# Fitting a minibinder to a bacterial cupin

The target, a bacterial cupin domain-containing protein, presents a chemically mixed site. Tryptophans, tyrosines and histidines lie among acidic and amide side chains, many of them on loops. A binder has to cover the rings while finding partners for the polar groups it buries.

Target sequence: MPTEAYTSKPQGMIPNSRFPLLVHRNAIPGGGTEAVKSRFRKNGWSNNWEYPGVYHYPHFHSTTHECLGCAAGWMEFNLSVGEGGWTKVRVEAGDVIVMPAGVSHEHIIASDDIMMCGGYAGGRDWDNIQESHLTPDLYYRACKSIMSLPIPDKDPATGEILHEWHEAPSSTDGGWNDWRDGLDASN

Starting binder, 90 residues: MSEFEKLAKSMEDMLNSSTKLTRKEMLALSYYLDELERQLQDLMNAKGDSQGSFLSRIFGKFFSSGKSFNPKTIREMHDAYKELYDELNK

Modelled complex:
């Protein structure tokens, strides 16, 4: 099972994450909404749904990590990750995205038969944040919420430990920490 | 009439004209539902009401575990969002 990883940094008022976004290719061969949702539930990523995509505008979550499984067809996301700041990623039936809180995502285009399933670590409720709505205070609150989230026990697709997240730079390492030194000054 | 209002009119006409929906019609309606939700987010933000989980709970009522994306759930979620939209625009 090939796995792609995309790192990110804060950009504008998109917090992003110290954890890489992961794409597991063909992790659930053939897809299917019940197979995808059952896999996510089994691995502790519940509060599941099915829908023909994600929202058609850039958004992120601050209250939870998310996973997305393509159950049918294909779609293309624009994700706030990678060296250029934004990367278009296409998923097809059987693929799973592990999306850390703070990563902005947007539905670009999909096949006519698209169906996506979602899940949330620990079955958390999810907020929905658009960068354009953030004030410095709201950004600070979102960043604190993101930083408070534990690493989930299991990967949503494999059921294994999320090694790439445990190996990610700590909040005290360079890069991800540079913008966060000023967060407490806004109090 | 704004672009959103033109879209809303077209999609409401589609919902009112048939109980059967083709796959393409259901996808067009999902795009409209996304835009209606975005409009709700914008209206709530303009009123200083940042209720981060409120709209996700509405989404979950119709598309969460045990429920499927189909014409009935589309209509029900549309009606819930539209009622809130109309209330916020008074």
């Amino acid at each position: 099972m090939p796995t792609e990883a995309y790192t990110s940094k804060p950009q504008g008022m998109i917090p992003n994450s110290r954890f890489p976004l992961l794409v597991h290719r063909n992790a659930i061969p053939g897809g299917g909404t019940e197979a995808v949702k059952s896999r996510f539930r089994k691995n502790g990523w519940s509060n599941n749904w099915e829908y023909p995509g994600v929202y058609h505008y850039p958004h992120f979550h601050s209250t939870t990590h998310e996973c997305l499984g393509c159950a049918a067809g294909w779609m293309e996301f624009n994700l706030s990750v990678g060296e250029g700041g934004w990367t278009k990623v296409r998923v097809e039936a059987g693929d799973v995205i592990v999306m850390p809180a703070g990563v902005s995502h947007e539905h670009i285009i999909a096949s006519d038969d698209i169906m996506m399933c979602g899940g949330y670590a620990g079955g958390r409720d999810w907020d929905n944040i658009q960068e354009s709505h953030l004030t410095p205070d709201l950004y600070y609150r979102a960043c604190k919420s993101i930083m408070s989230l534990p690493i989930p026990d299991k990967d949503p697709a494999t059921g294994e430990i999320l090694h790439e997240w445990h190996e990610a730079p700590s909040s005290t390492d360079g890069g991800w920490n540079d913008w966060r030194d000023g967060l407490d000054a806004s109090n | 009439m704004s672009e959103f209002e033109k879209l809303a009119k077209s999609m409401e006409d589609m919902l009112n004209s048939s109980t059967k929906l083709t796959r393409k019609e259901m996808l067009a309606l999902s795009y409209y539902l996304d835009e209606l939700e975005r409009q709700l987010q914008d209206l709530m933000n303009a009123k200083g009401d940042s209720q981060g989980s409120f709209l996700s709970r509405i989404f979950g009522k119709f598309f969460s575990s045990g429920k499927s994306f189909n014409p009935k759930t589309i209509r029900e979620m549309h009606d819930a969002y539209k009622e809130l939209y109309d209330e916020l625009n008074k």

All structures and effects described here come from computation, and none has been confirmed by experiment. Each mutant is made from, and compared with, the working design, meaning the best one so far. Mutations are always in the binder, and target residues are labelled as such.

## 1. N45V, S50Y and S68G

This mutant is predicted to bind better. In helix 2, V45 rests against target H133, as the asparagine did. Loop residue S50 had no lasting contact, whereas Y50 reaches target L138, plausibly adding hydrophobic burial. Position 68 only grazes the target either way. Binder K24 loses its salt bridge to target D112, but the net result is a gain, and all three mutations enter the working design.

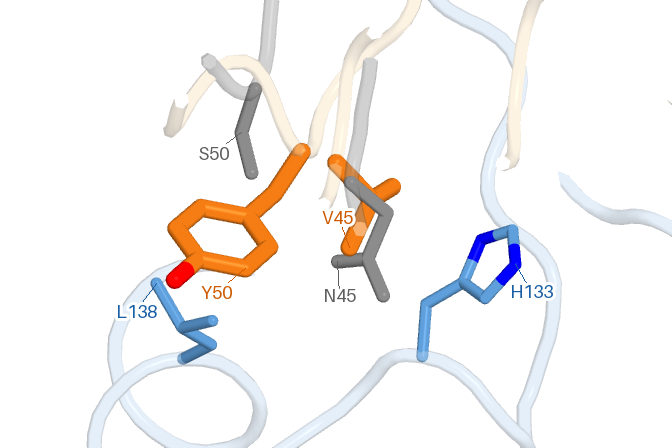
S50Y and N45V beside target H133 and L138, with old side chains in gray, new ones in orange and target residues in blue. Only one of the repeated predictions is pictured each time, with dashes for its possible hydrogen bonds; some don't hold up in repeat predictions, and the text doesn't count them.

## 2. V45M and F69Q

Predicted affinity is far lower. M45 still contacts target H133. The loop residue F69, however, lay against target Y51, P52 and M115, and glutamine hardly engages that patch. Losing a nonpolar ring from a nonpolar surface is the likelier cause.

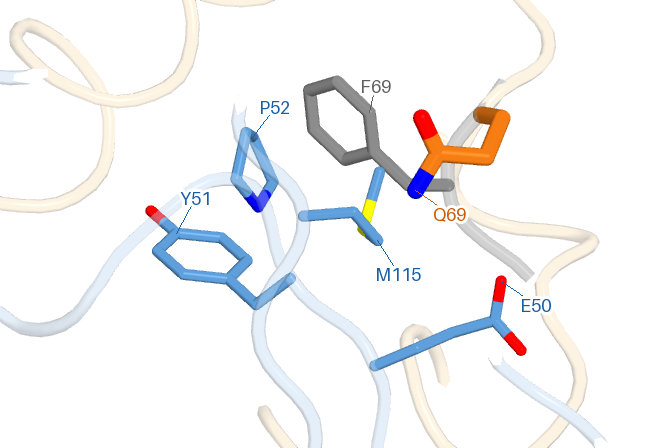
F69Q with target E50, Y51, P52 and M115.

## 3. Q51P and S56G

These mutations are predicted to strengthen binding. Loop residue Q51 gives up hydrogen bonds to target D127 and N128, and position 56 in helix 3 loses one to the backbone of target W126. Binder R57 now also packs against its salt-bridge partner, target D125. The contacts do not readily explain the gain, though proline and glycine may let the backbone settle differently. Both are carried forward.

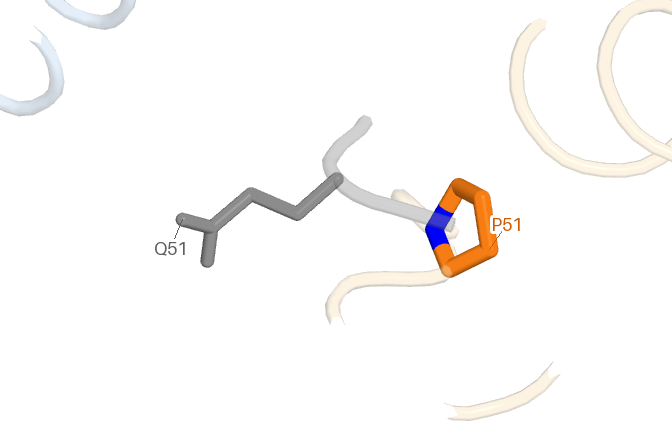
Q51P, with the old binder overlaid on the new pose and no target residue near enough to draw.

## 4. F59K and S64I

The mutant is expected to be a much weaker binder. In helix 3, F59 nestled among target W49, Y51 and W126, while lysine makes no stable contact. Position 64 is marginal before and after, and binder R57 loses its salt bridge. A flexible, charged chain is probably a poor substitute for a ring in this aromatic cluster.

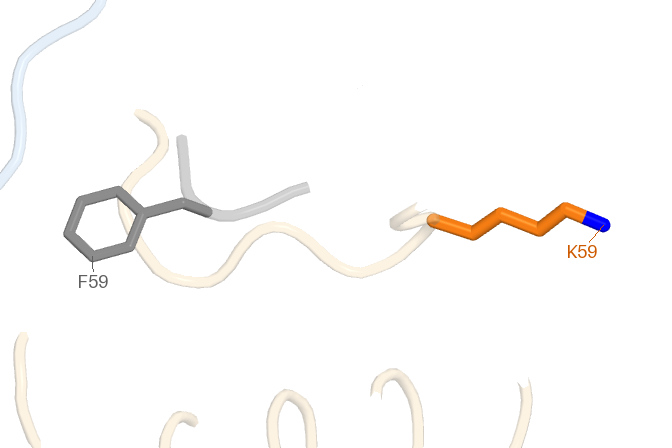
F59K, with the old binder overlaid on the new pose and no target residue within drawing range.

## 5. S30A, R38K and G52S

Predicted affinity is essentially unchanged. In helix 2, A30 still meets target Y51 and P52, and its hydrogen bond survives because it uses the backbone. K38 lies against target Y57 and Q130, as arginine did, and loop position 52 remains peripheral. The working design stays as it is.

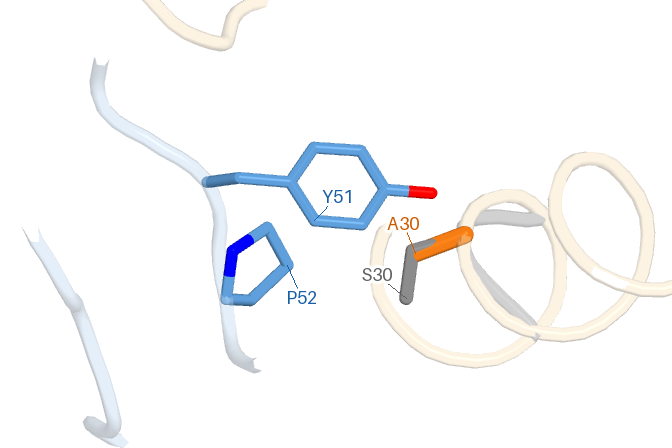
S30A with target Y51 and P52.

## 6. Q41E and F59H

This pair is predicted to weaken binding sharply. Q41 in helix 2 hydrogen-bonded to target Y57 and Q130. Glutamate, which lacks the amide's donor group, makes neither bond. The smaller, more polar H59 keeps target Y51 and W126 but loses W49. Either change could be responsible.

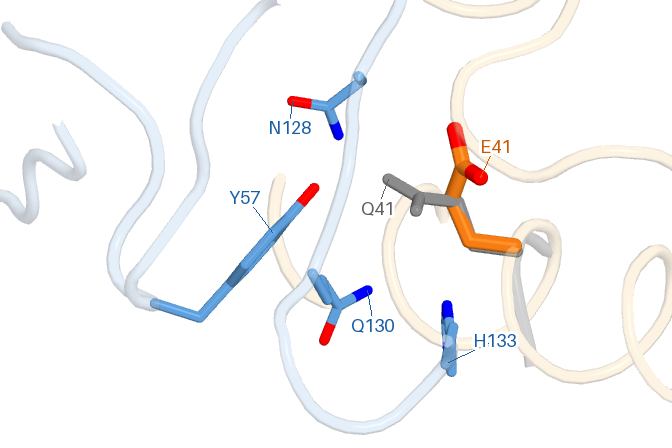
Q41E with target Y57, N128, Q130 and H133.

## 7. E37Y and F69Y

The mutant is predicted to bind far worse. E37 in helix 2 lay against target Y55 and hydrogen-bonded to target Y57 and N128. Tyrosine keeps the packing but loses both bonds. Y69 retains the phenylalanine's contacts, so suspicion falls mainly on the missing carboxylate.

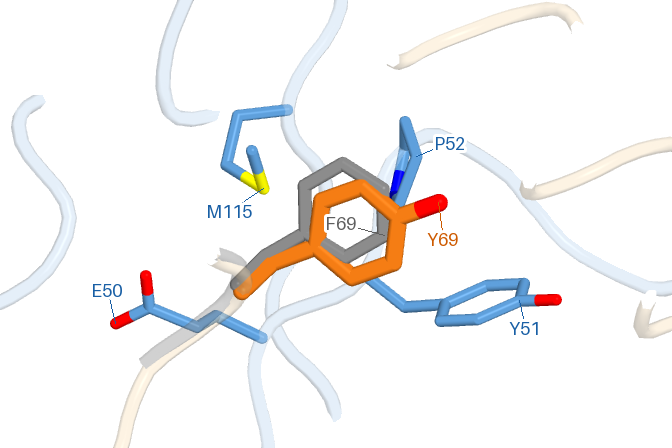
F69Y with target E50, Y51, P52 and M115.

## 8. R23S and K67G

Together these are predicted to be helpful. R23 in helix 2 hydrogen-bonded to the backbone of target D112 and I114, whereas serine simply sits against D112. Loop position 67 makes no lasting contact in either form. Binder L27 shifts from target D112 to I114, and binder F59 adds target Y55. Removing the long arginine may allow closer nonpolar packing, although its effect is not isolated. Both mutations join the working design.

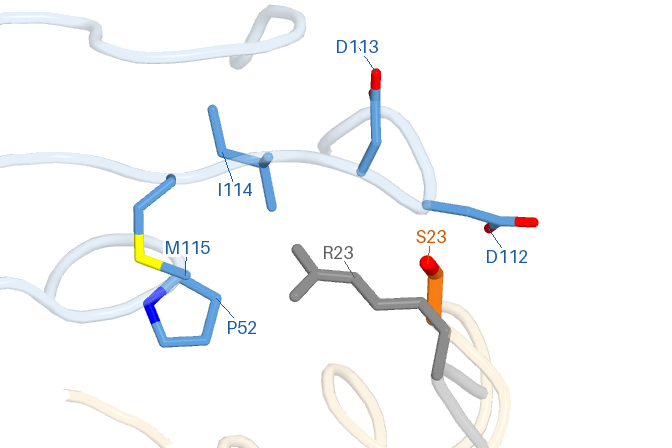
R23S with target P52, D112, D113, I114 and M115.

## 9. Y31K and F59K

Predicted affinity drops steeply. In helix 2, K31 still touches target H56 but lacks the tyrosine's hydrogen bond to target H107. K59 reaches target Y51, Y55 and W126 but not W49. Even where lysine stays in contact, it seems unable to replace a broad ring face.

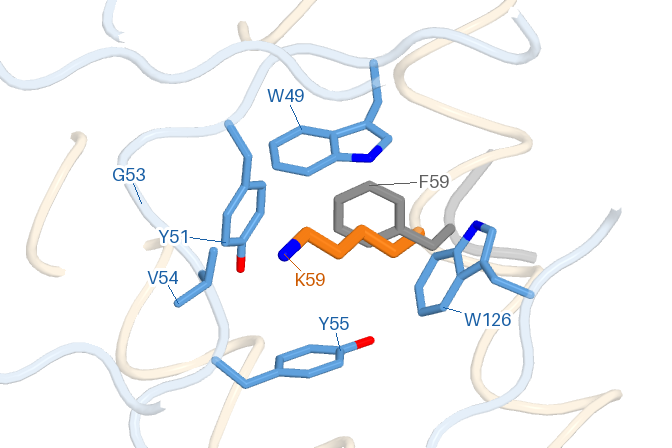
F59K with target W49, Y51, G53, V54, Y55 and W126.

## 10. Q41L and S64I

These mutations are predicted to be harmful. L41 trades hydrogen bonds to target Y57 and Q130 for contact with target H133. I64 touches target N47, N48 and W49 but lacks serine's hydrogen bond to the N48 backbone. The added nonpolar contact apparently does not repay the lost polar bonds.

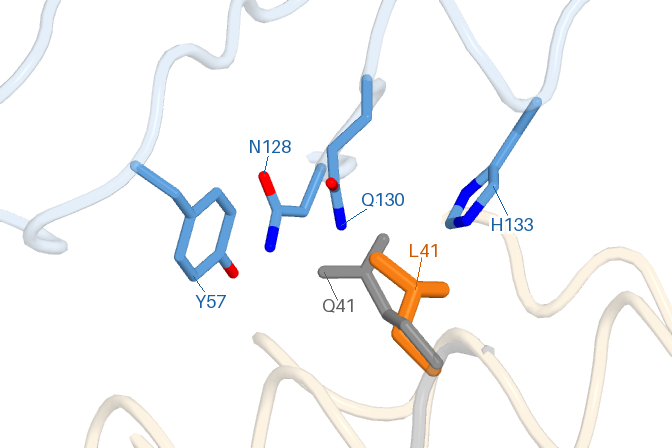
Q41L with target Y57, N128, Q130 and H133.

## 11. M26K, F59K and S64I

This mutant is expected to be a weaker binder. K26 in helix 2 only brushes target P52. K59 now hydrogen-bonds to target Y51 and Y55, but neither it nor I64 contacts target W49, and the bond from position 64 to target N48 is gone. The new hydrogen bonds may soften the loss of the ring without making up for it.

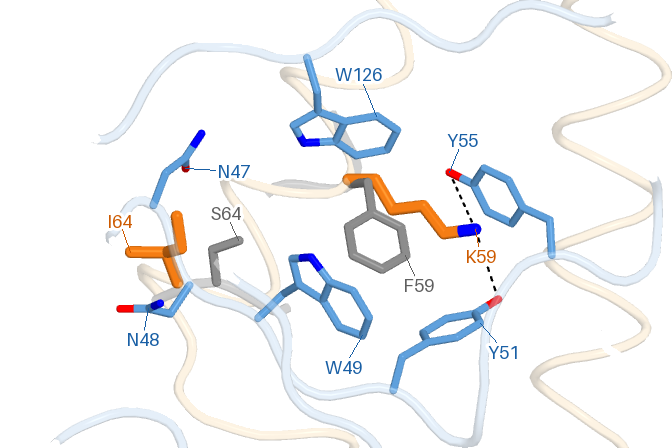
F59K and S64I with target N47, N48, W49, Y51, Y55 and W126.

## 12. E37K and S53Q

The pair is predicted to weaken binding greatly. K37 stays against target Y55 but loses the hydrogen bonds to target Y57 and N128. In helix 3, Q53 gains a bond to the backbone of target D125 and contacts with target W126 and D127, where serine was marginal. Replacing an acceptor at 37 with a positively charged donor probably outweighs these gains.

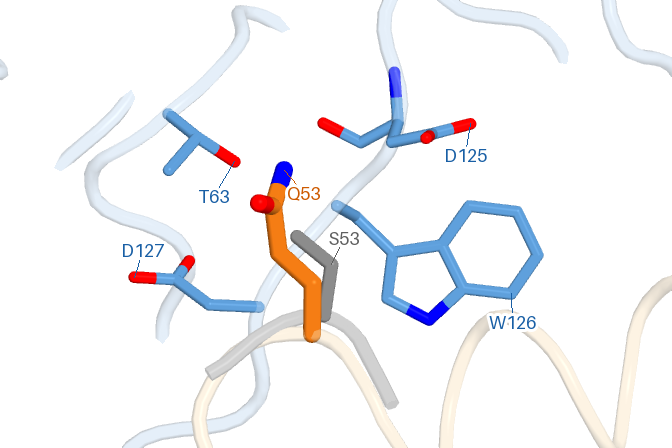
S53Q with target T63, D125, W126 and D127.

## 13. Y31H and G56F

The mutant is predicted to bind much worse. H31 hydrogen-bonds to target H56 instead of H107. F56 presses against target D125 and W126, and binder R57 loses its salt bridge to D125. The bulky ring may crowd out that pairing, though the change at 31 could also contribute.

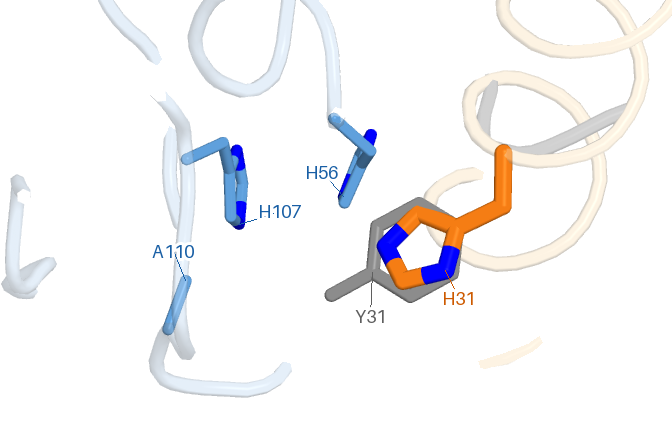
Y31H with target H56, H107 and A110.

## 14. S30E and E37Y

Predicted affinity is far lower. No reliable binding arrangement emerges, so the new contacts cannot be read. Plausibly, glutamate is too large and charged for the spot beside target Y51 and P52, while Y37 again removes the carboxylate that bonded to target Y57 and N128.

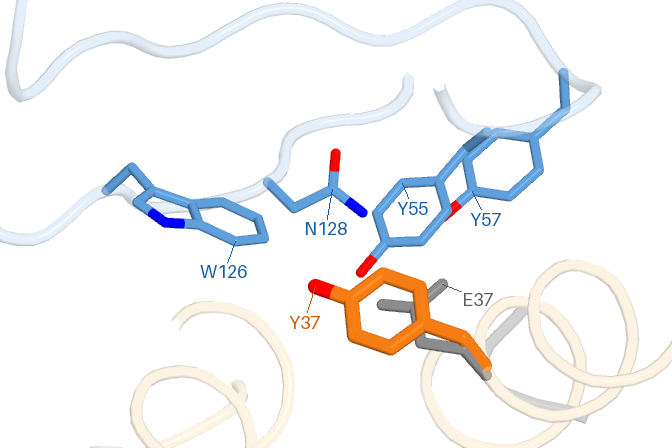
E37Y, with the mutant overlaid on the earlier design's pose beside target Y55, Y57, W126 and N128.

## 15. L27M and E37P

These mutations are predicted to be very harmful. M27 in helix 2 preserves leucine's contacts with target P52 and I114. P37 loses both of glutamate's hydrogen bonds and scarcely reaches target Y55. Proline may also distort the helix, since it has no backbone NH.

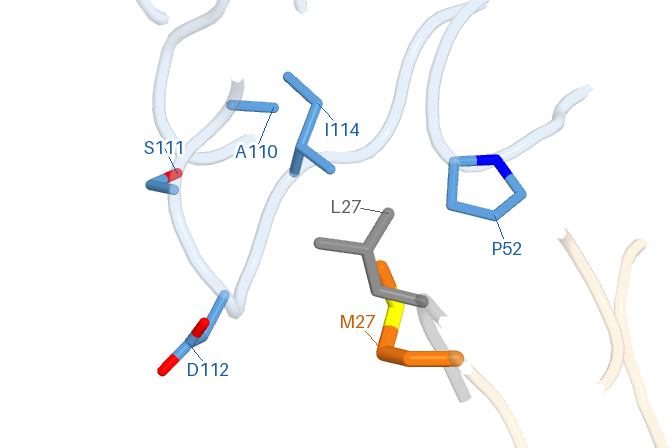
L27M with target P52, A110, S111, D112 and I114.

## 16. E37K and F69R

The mutant is expected to be a far weaker binder. Its placement is too uncertain to assign contacts. It removes the acceptor facing target Y57 and N128 and puts a charge where a ring covered target Y51, P52 and M115, and either could be costly.

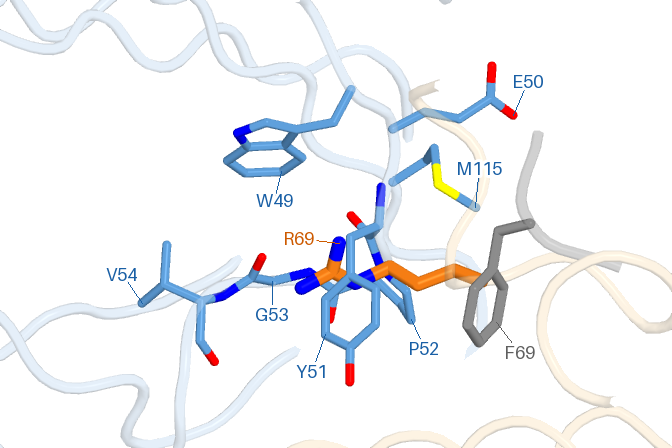
F69R, with the mutant overlaid on the earlier design's pose beside target W49, E50, Y51, P52, G53, V54 and M115.

## 17. Q41L and F63L

This pair is predicted to bind worse. L41 contacts target N128 and H133 but again forfeits the bonds to target Y57 and Q130. In helix 3, L63 still meets target Y51, though the backbone hydrogen bond to target E50 disappears. Both lost sets of bonds may matter.

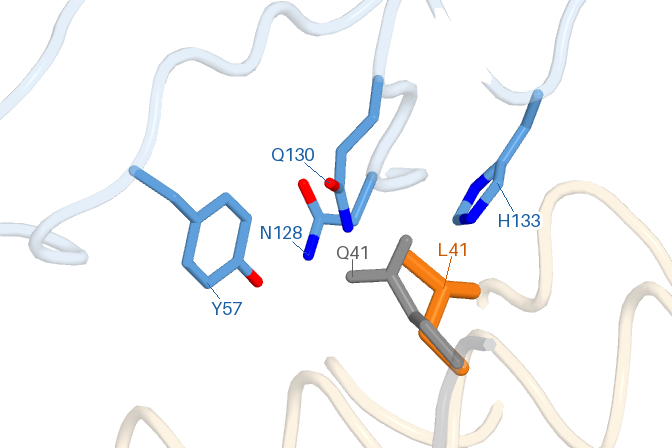
Q41L with target Y57, N128, Q130 and H133.

## What the target wants from a binder

The best design is mutant 8, which carries R23S, N45V, S50Y, Q51P, S56G, K67G and S68G. It is predicted to bind far better than the starting design, with a confidently modelled interface.

Final sequence: MSEFEKLAKSMEDMLNSSTKLTSKEMLALSYYLDELERQLQDLMVAKGDYPGSFLGRIFGKFFSSGGGFNPKTIREMHDAYKELYDELNK

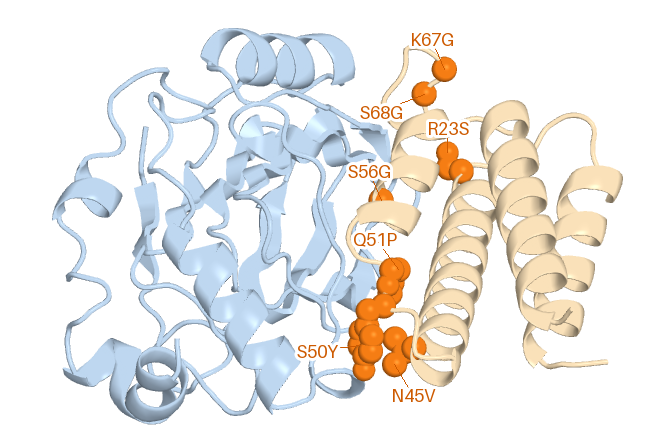
The final complex, with the target in pale blue, the binder in pale orange and side chains that differ from the start as orange spheres.

Because mutations came in groups, the role of each position is an inference. The predictions favor nonpolar rings over the target's aromatic surface: binder F59 among target W49, Y51, Y55 and W126, and binder F69 on target Y51, P52 and M115, with binder F63 alongside.

Along helix 2, they favor matched hydrogen bonding. The binder's E37 carboxylate pairs with target Y57 and N128, its Q41 amide with target Y57 and Q130, and its Y31 with target H107. Binder D34, never varied, bonds to target Y51 and H56.

Toward the edges, the favored design has small residues at binder positions 23 and 56, proline at 51, a tyrosine at 50 that reaches target L138, and an R57 salt bridge to target D125.

The predictions argue against charged or more polar replacements for F59 and F69, bulk at 56, and trading the hydrogen bonds of Q41 or S64 for nonpolar contact. They argue especially against replacing E37, as every mutant that does so is predicted to bind far worse.